Client: The target is a DsrE family protein from Archaeoglobaceae: MISIIIHSGEWDRIYHAFSIASTYSALDKKVKVFLTYWAIETIVRGKFDCGSEEKNEKIRKGMEEGKIKTLDEMIKLGKEFGNLEIIICSGSMEVLGIKEEELPDWVDRVGGLAEQLMEAEKVIFV

The starting binder is an antibody Fv, numbered sequentially along each chain: VH: QVQLVQSGAEVKKPGASVKVSCKASGYTSTDYLMHWVRQAPGQGLEWMGRILVLLNYTKYAPRLQDRVTMTRDTSTSTVYMELSSLRSEDTAVYYCARLDLSKLPPSLYWGQGTTVTVSS VL: DVVMTQSPLSLPVTLGQPASISCKSSQSRPYGRNAFGINWFQQRPGQSPRRLIYEGSKRDSGVPDRFSGSGSGTDFTLKISRVEAEDVGVYYCMQTMNSVRTFGQGTRLEIK

How does it sit?

Consultant: The heavy-chain loops cover target Leu27, Leu77 and Phe81, while the first light-chain loop runs along target Asp105 and Asp108. Heavy-chain Lys59, light-chain Glu55 and light-chain Arg101 form salt bridges with target Asp28, Lys76 and Glu80, respectively. None of these binders has been made or assayed; structures and outcomes alike are predictions.

Client: Consider light-chain R101M. Does it raise, lower, or preserve binding?

Consultant: It lowers predicted binding sharply. Arg101 both pairs with target Glu80 and hydrogen-bonds to its backbone. Methionine can do neither, a likely cause, though the mutant's placement is too uncertain to describe.

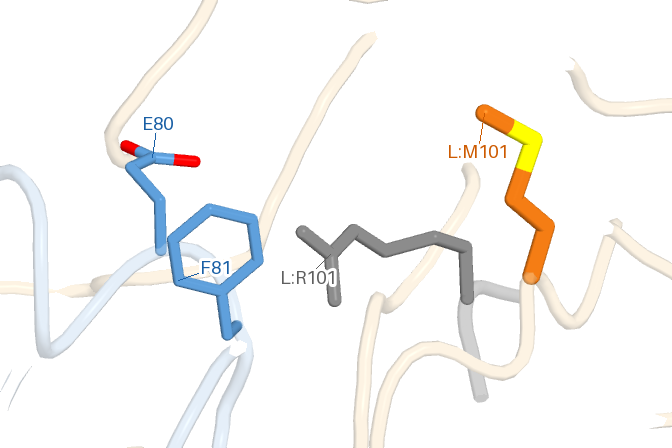
Light-chain R101M near target Glu80 and Phe81, with the old side chain gray, the new orange and target residues blue. These views use one predicted model apiece and draw its polar contacts as dashes; the text follows the consensus of the predictions, so the two can differ.

Client: How does heavy-chain P106F alter recognition of the target?

Consultant: Predicted recognition improves greatly. Proline makes no lasting contact, whereas phenylalanine lies against target Lys76 and Leu77, probably burying nonpolar helix surface. This mutant becomes the parent, on which changes are made until something betters it.

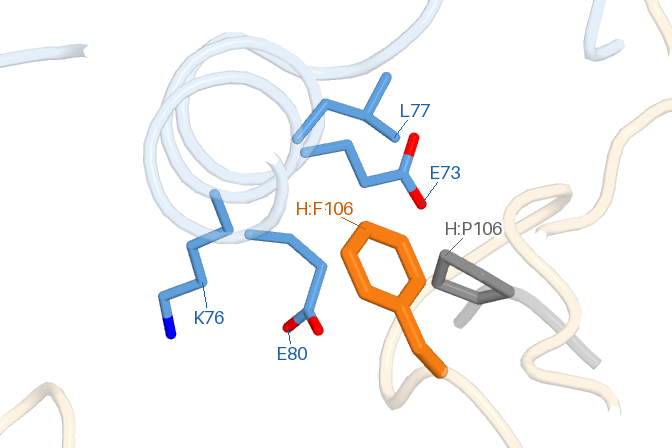
Heavy-chain P106F with target Glu73, Lys76, Leu77 and Glu80.

Client: Does light-chain E55Y disrupt association?

Consultant: No, modelled association is essentially unaffected. The salt bridge to target Lys76 goes, but tyrosine still rests on that lysine, and light-chain Lys58 no longer holds a like charge nearby, which may compensate.

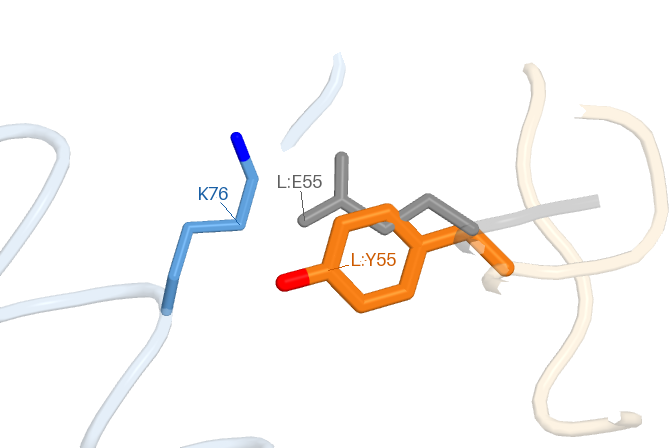
Light-chain E55Y with target Lys76.

Client: Does light-chain F36Y raise, lower, or preserve binding?

Consultant: It roughly preserves predicted binding. The ring keeps target Lys76 and Lys79 and also reaches Asp105 and Trp106, without evident benefit.

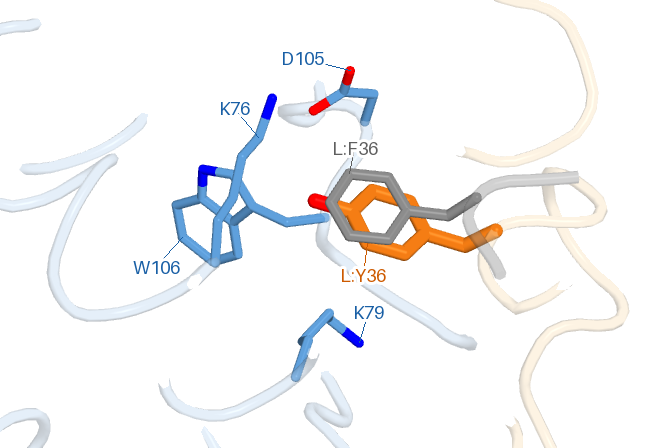
Light-chain F36Y with target Lys76, Lys79, Asp105 and Trp106.

Client: How does light-chain K58W affect recognition?

Consultant: Computed recognition worsens. Lys58 sits near target Lys76, so removing its charge might seem helpful, and tryptophan finds no stable contact. The contacts don't explain the loss.

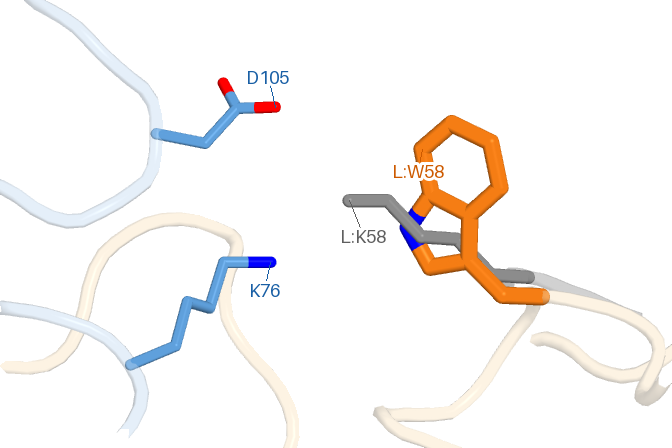
Light-chain K58W with target Lys76 and Asp105.

Client: Does light-chain G37Y disrupt association?

Consultant: No, association is predicted to strengthen. Glycine has no steady contact, while tyrosine leans on target Lys79, plausibly along its hydrocarbon stem. Despite some contacts lost elsewhere, this becomes the parent.

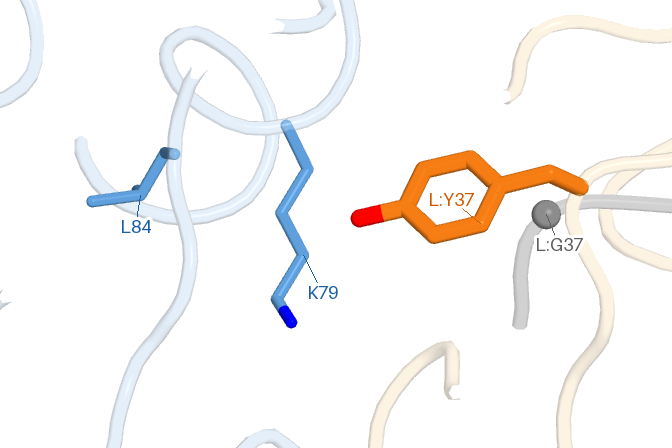
Light-chain G37Y with target Lys79 and Leu84.

Client: Consider light-chain R33Y with light-chain R101N. What happens to binding?

Consultant: Predicted binding falls. Tyr33 trades arginine's hydrogen bonds to the backbone of target Glu100 and Asp105 for contact with Asp108, and Asn101 loses target Glu80. Either change could contribute.

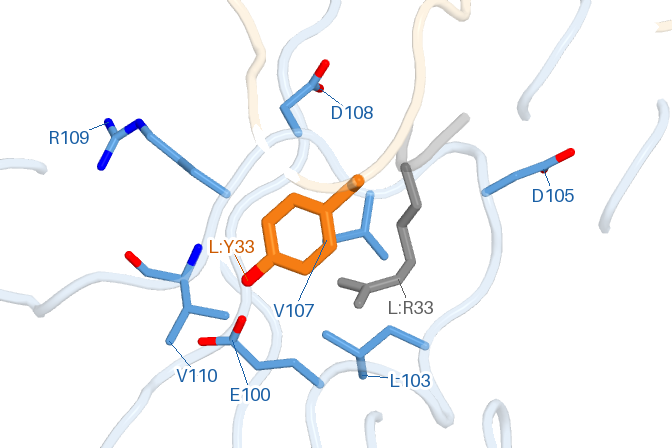
Light-chain R33Y with target Glu100, Leu103, Asp105 and Asp108.

Client: How does light-chain Y31Q alter recognition?

Consultant: Modelled recognition is about unchanged. Glutamine gives up tyrosine's contact with target Lys79, suggesting that this contact is dispensable.

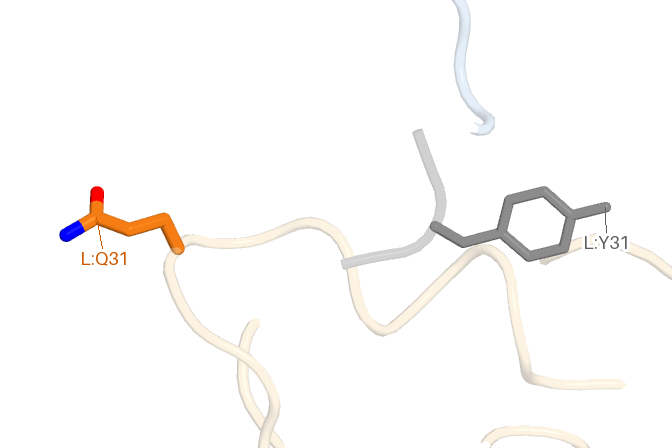
Light-chain Y31Q, with the old binder laid onto the new pose and no target residue close enough to draw.

Client: Does light-chain P30R disrupt association?

Consultant: Yes, severely, in the prediction. Proline rests against target Asp108, and arginine finds no steady partner despite its complementary charge. Proline's rigidity may also shape the loop.

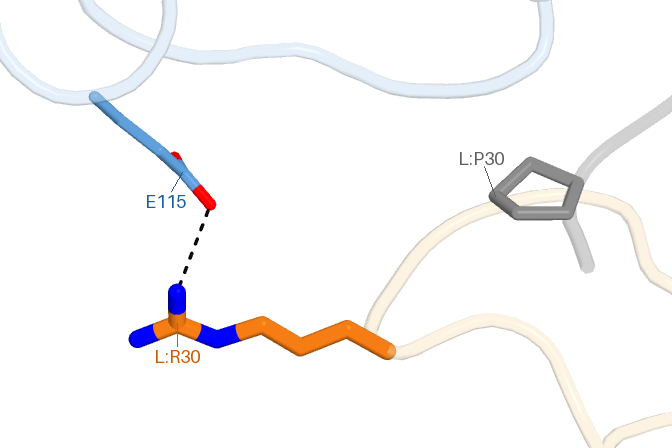
Light-chain P30R with target Glu115, the old binder laid onto the new pose.

Client: Take heavy-chain L33Q and L52Y together. Do they raise, lower, or preserve binding?

Consultant: They raise predicted binding. Both positions keep touching target Phe81, and the larger Tyr52 also reaches target Ala26. Heavy-chain Leu55 and Tyr57 gain contact with target Leu27 and Asp28, respectively. Broader coverage may explain the gain, though neither change can be credited alone. Both enter the parent.

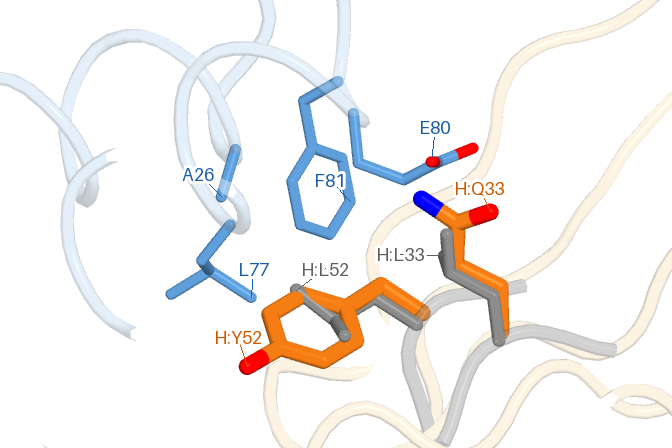
Heavy-chain L33Q and L52Y with target Ala26, Leu77, Glu80 and Phe81.

Client: What does light-chain E55D do to recognition?

Consultant: Predicted recognition worsens. The shorter aspartate keeps the salt bridge to target Lys76 but no longer packs against it, and sits near target Glu80 and Asp105, which probably repel it.

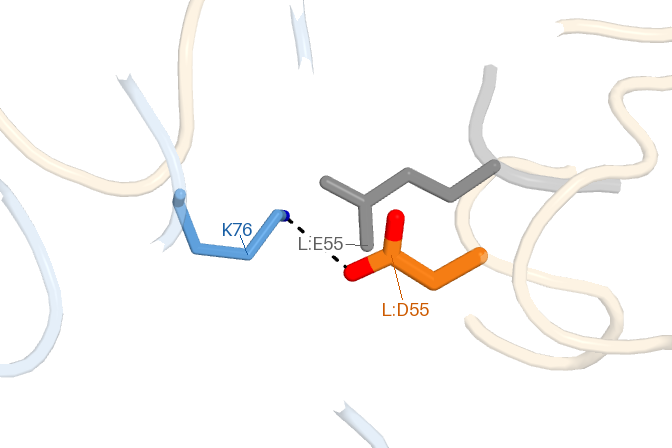
Light-chain E55D with target Lys76.

Client: Do heavy-chain D31Y and light-chain Y37F together disrupt association?

Consultant: Yes, computed association weakens. Heavy-chain Tyr31 touches target Lys69 but loses aspartate's salt bridge to it. Light-chain Phe37, lacking the hydroxyl, now only grazes target Lys79. The two effects can't be separated.

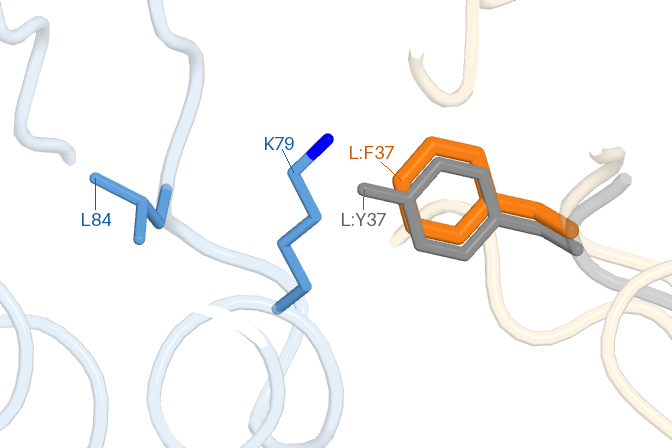
Light-chain Y37F with target Lys79 and Leu84.

Client: Consider heavy-chain Y57V with light-chain N98T. How does binding respond?

Consultant: It is predicted to stay about level. Valine still touches target Leu27, but loses the hydrogen bond to its backbone and the contact with target Asp28. Light-chain position 98 merely brushes the target either way.

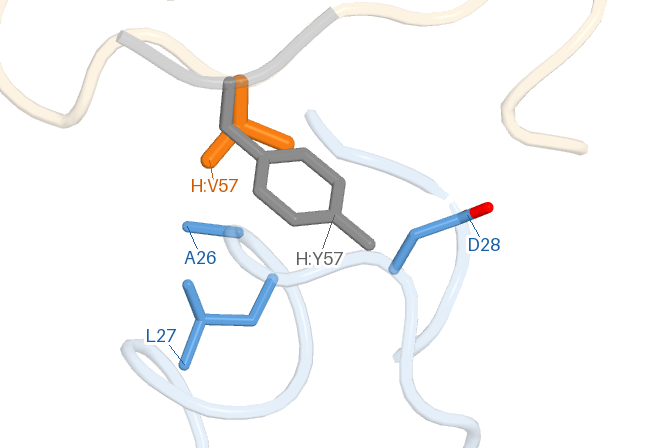
Heavy-chain Y57V with target Ala26, Leu27 and Asp28.

Client: How does light-chain R101N alone alter recognition?

Consultant: Modelled recognition worsens greatly. Short, neutral asparagine loses both the salt bridge and the hydrogen bond to target Glu80, and the first light-chain loop loses contacts with target Asp108. Together with the methionine mutant, this suggests Arg101 is an anchor.

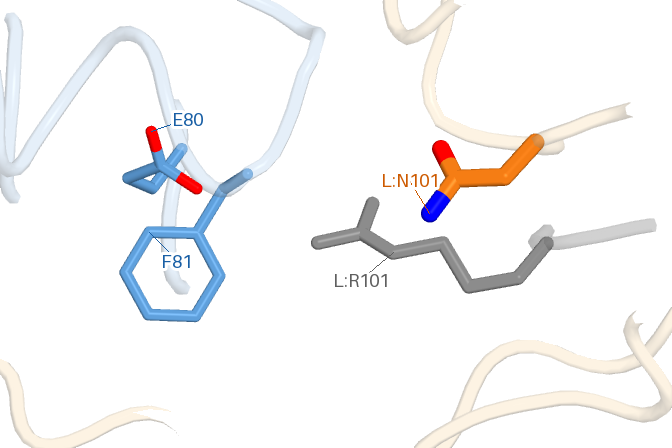
Light-chain R101N with target Glu80 and Phe81.

Client: Does heavy-chain Y57I with light-chain R33Y disrupt association?

Consultant: Yes, predicted association suffers. Tyr33 loses arginine's salt bridge to target Glu100 and the backbone hydrogen bond with Asp105. Ile57 keeps only its packing against target Leu27. Since valine behaves similarly in a tolerated mutant, R33Y is the likelier cause, though it isn't isolated.

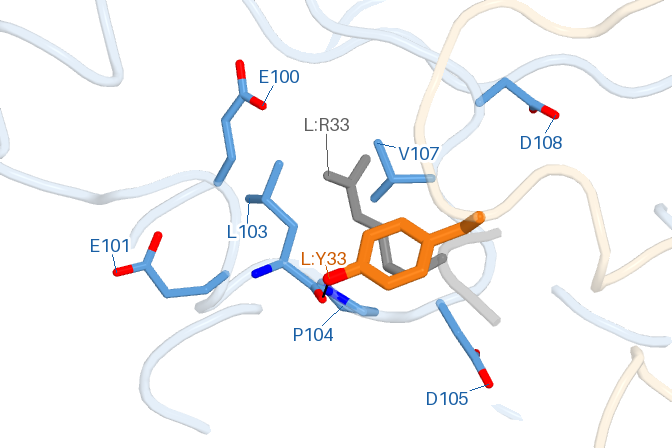
Light-chain R33Y with target Glu100, Leu103, Asp105 and Val107.

Client: Do heavy-chain L104Q and light-chain R33N together raise, lower, or preserve binding?

Consultant: They lower predicted binding steeply. Gln104 gains a hydrogen bond to target Asp72 but loses leucine's contact with Lys76. Asn33 loses target Glu100 and only skims Asp105 and Val107. Both losses may matter.

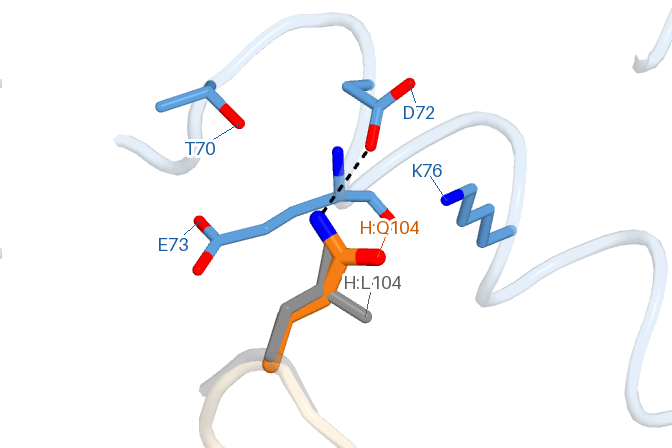
Heavy-chain L104Q with target Thr70, Asp72, Glu73 and Lys76.

Client: How does light-chain N98S alter recognition?

Consultant: Computed recognition hardly moves. Asparagine lightly touches target Phe81 and Gly82, and serine just Gly82, so little seems at stake.

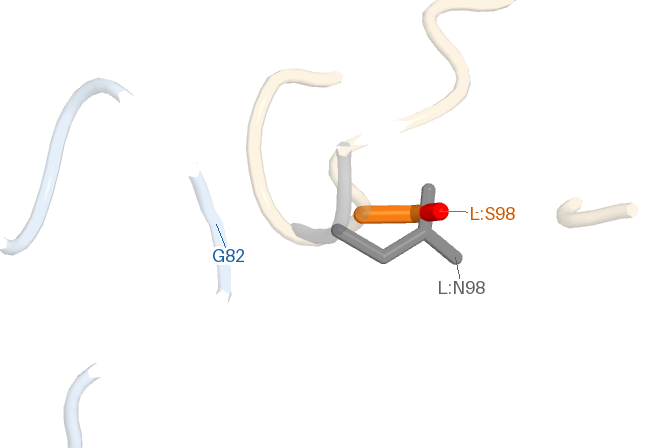
Light-chain N98S with target Gly82.

Client: Which design comes out best overall?

Consultant: The parent carrying heavy-chain L33Q, L52Y and P106F with light-chain G37Y. Its interface is confidently modelled, and it is predicted to bind far better than the start: VH: QVQLVQSGAEVKKPGASVKVSCKASGYTSTDYQMHWVRQAPGQGLEWMGRIYVLLNYTKYAPRLQDRVTMTRDTSTSTVYMELSSLRSEDTAVYYCARLDLSKLPFSLYWGQGTTVTVSS VL: DVVMTQSPLSLPVTLGQPASISCKSSQSRPYGRNAFYINWFQQRPGQSPRRLIYEGSKRDSGVPDRFSGSGSGTDFTLKISRVEAEDVGVYYCMQTMNSVRTFGQGTRLEIK

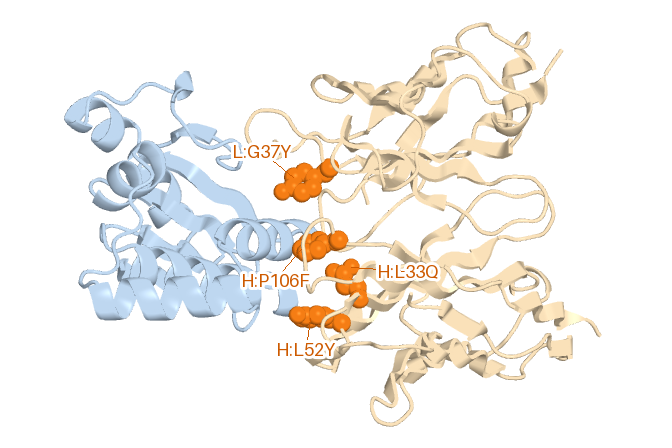
The final complex, with the target pale blue, the binder pale orange and side chains that differ from the start as orange spheres.

Client: So what does this target want from a binder?

Consultant: The predictions favor aromatic packing along the target helix bearing Lys76, Leu77, Lys79 and Phe81: heavy-chain Phe106, light-chain Tyr37, and heavy-chain Tyr52 alongside Gln33. They strongly favor keeping light-chain Arg101 at target Glu80 and light-chain Pro30 at target Asp108. On the weaker evidence of paired changes, they also favor light-chain Arg33 at target Glu100, heavy-chain Asp31 at target Lys69, and nonpolar heavy-chain Leu104 against the helix.

Light-chain positions 31, 36 and 98 and heavy-chain position 57 appear more forgiving. Light-chain position 55 accepts glutamate or tyrosine, but the predictions disfavor aspartate there, as they do tryptophan at light-chain position 58. An added ring is not expected to help everywhere, and the charged anchor at target Glu80 is best left intact.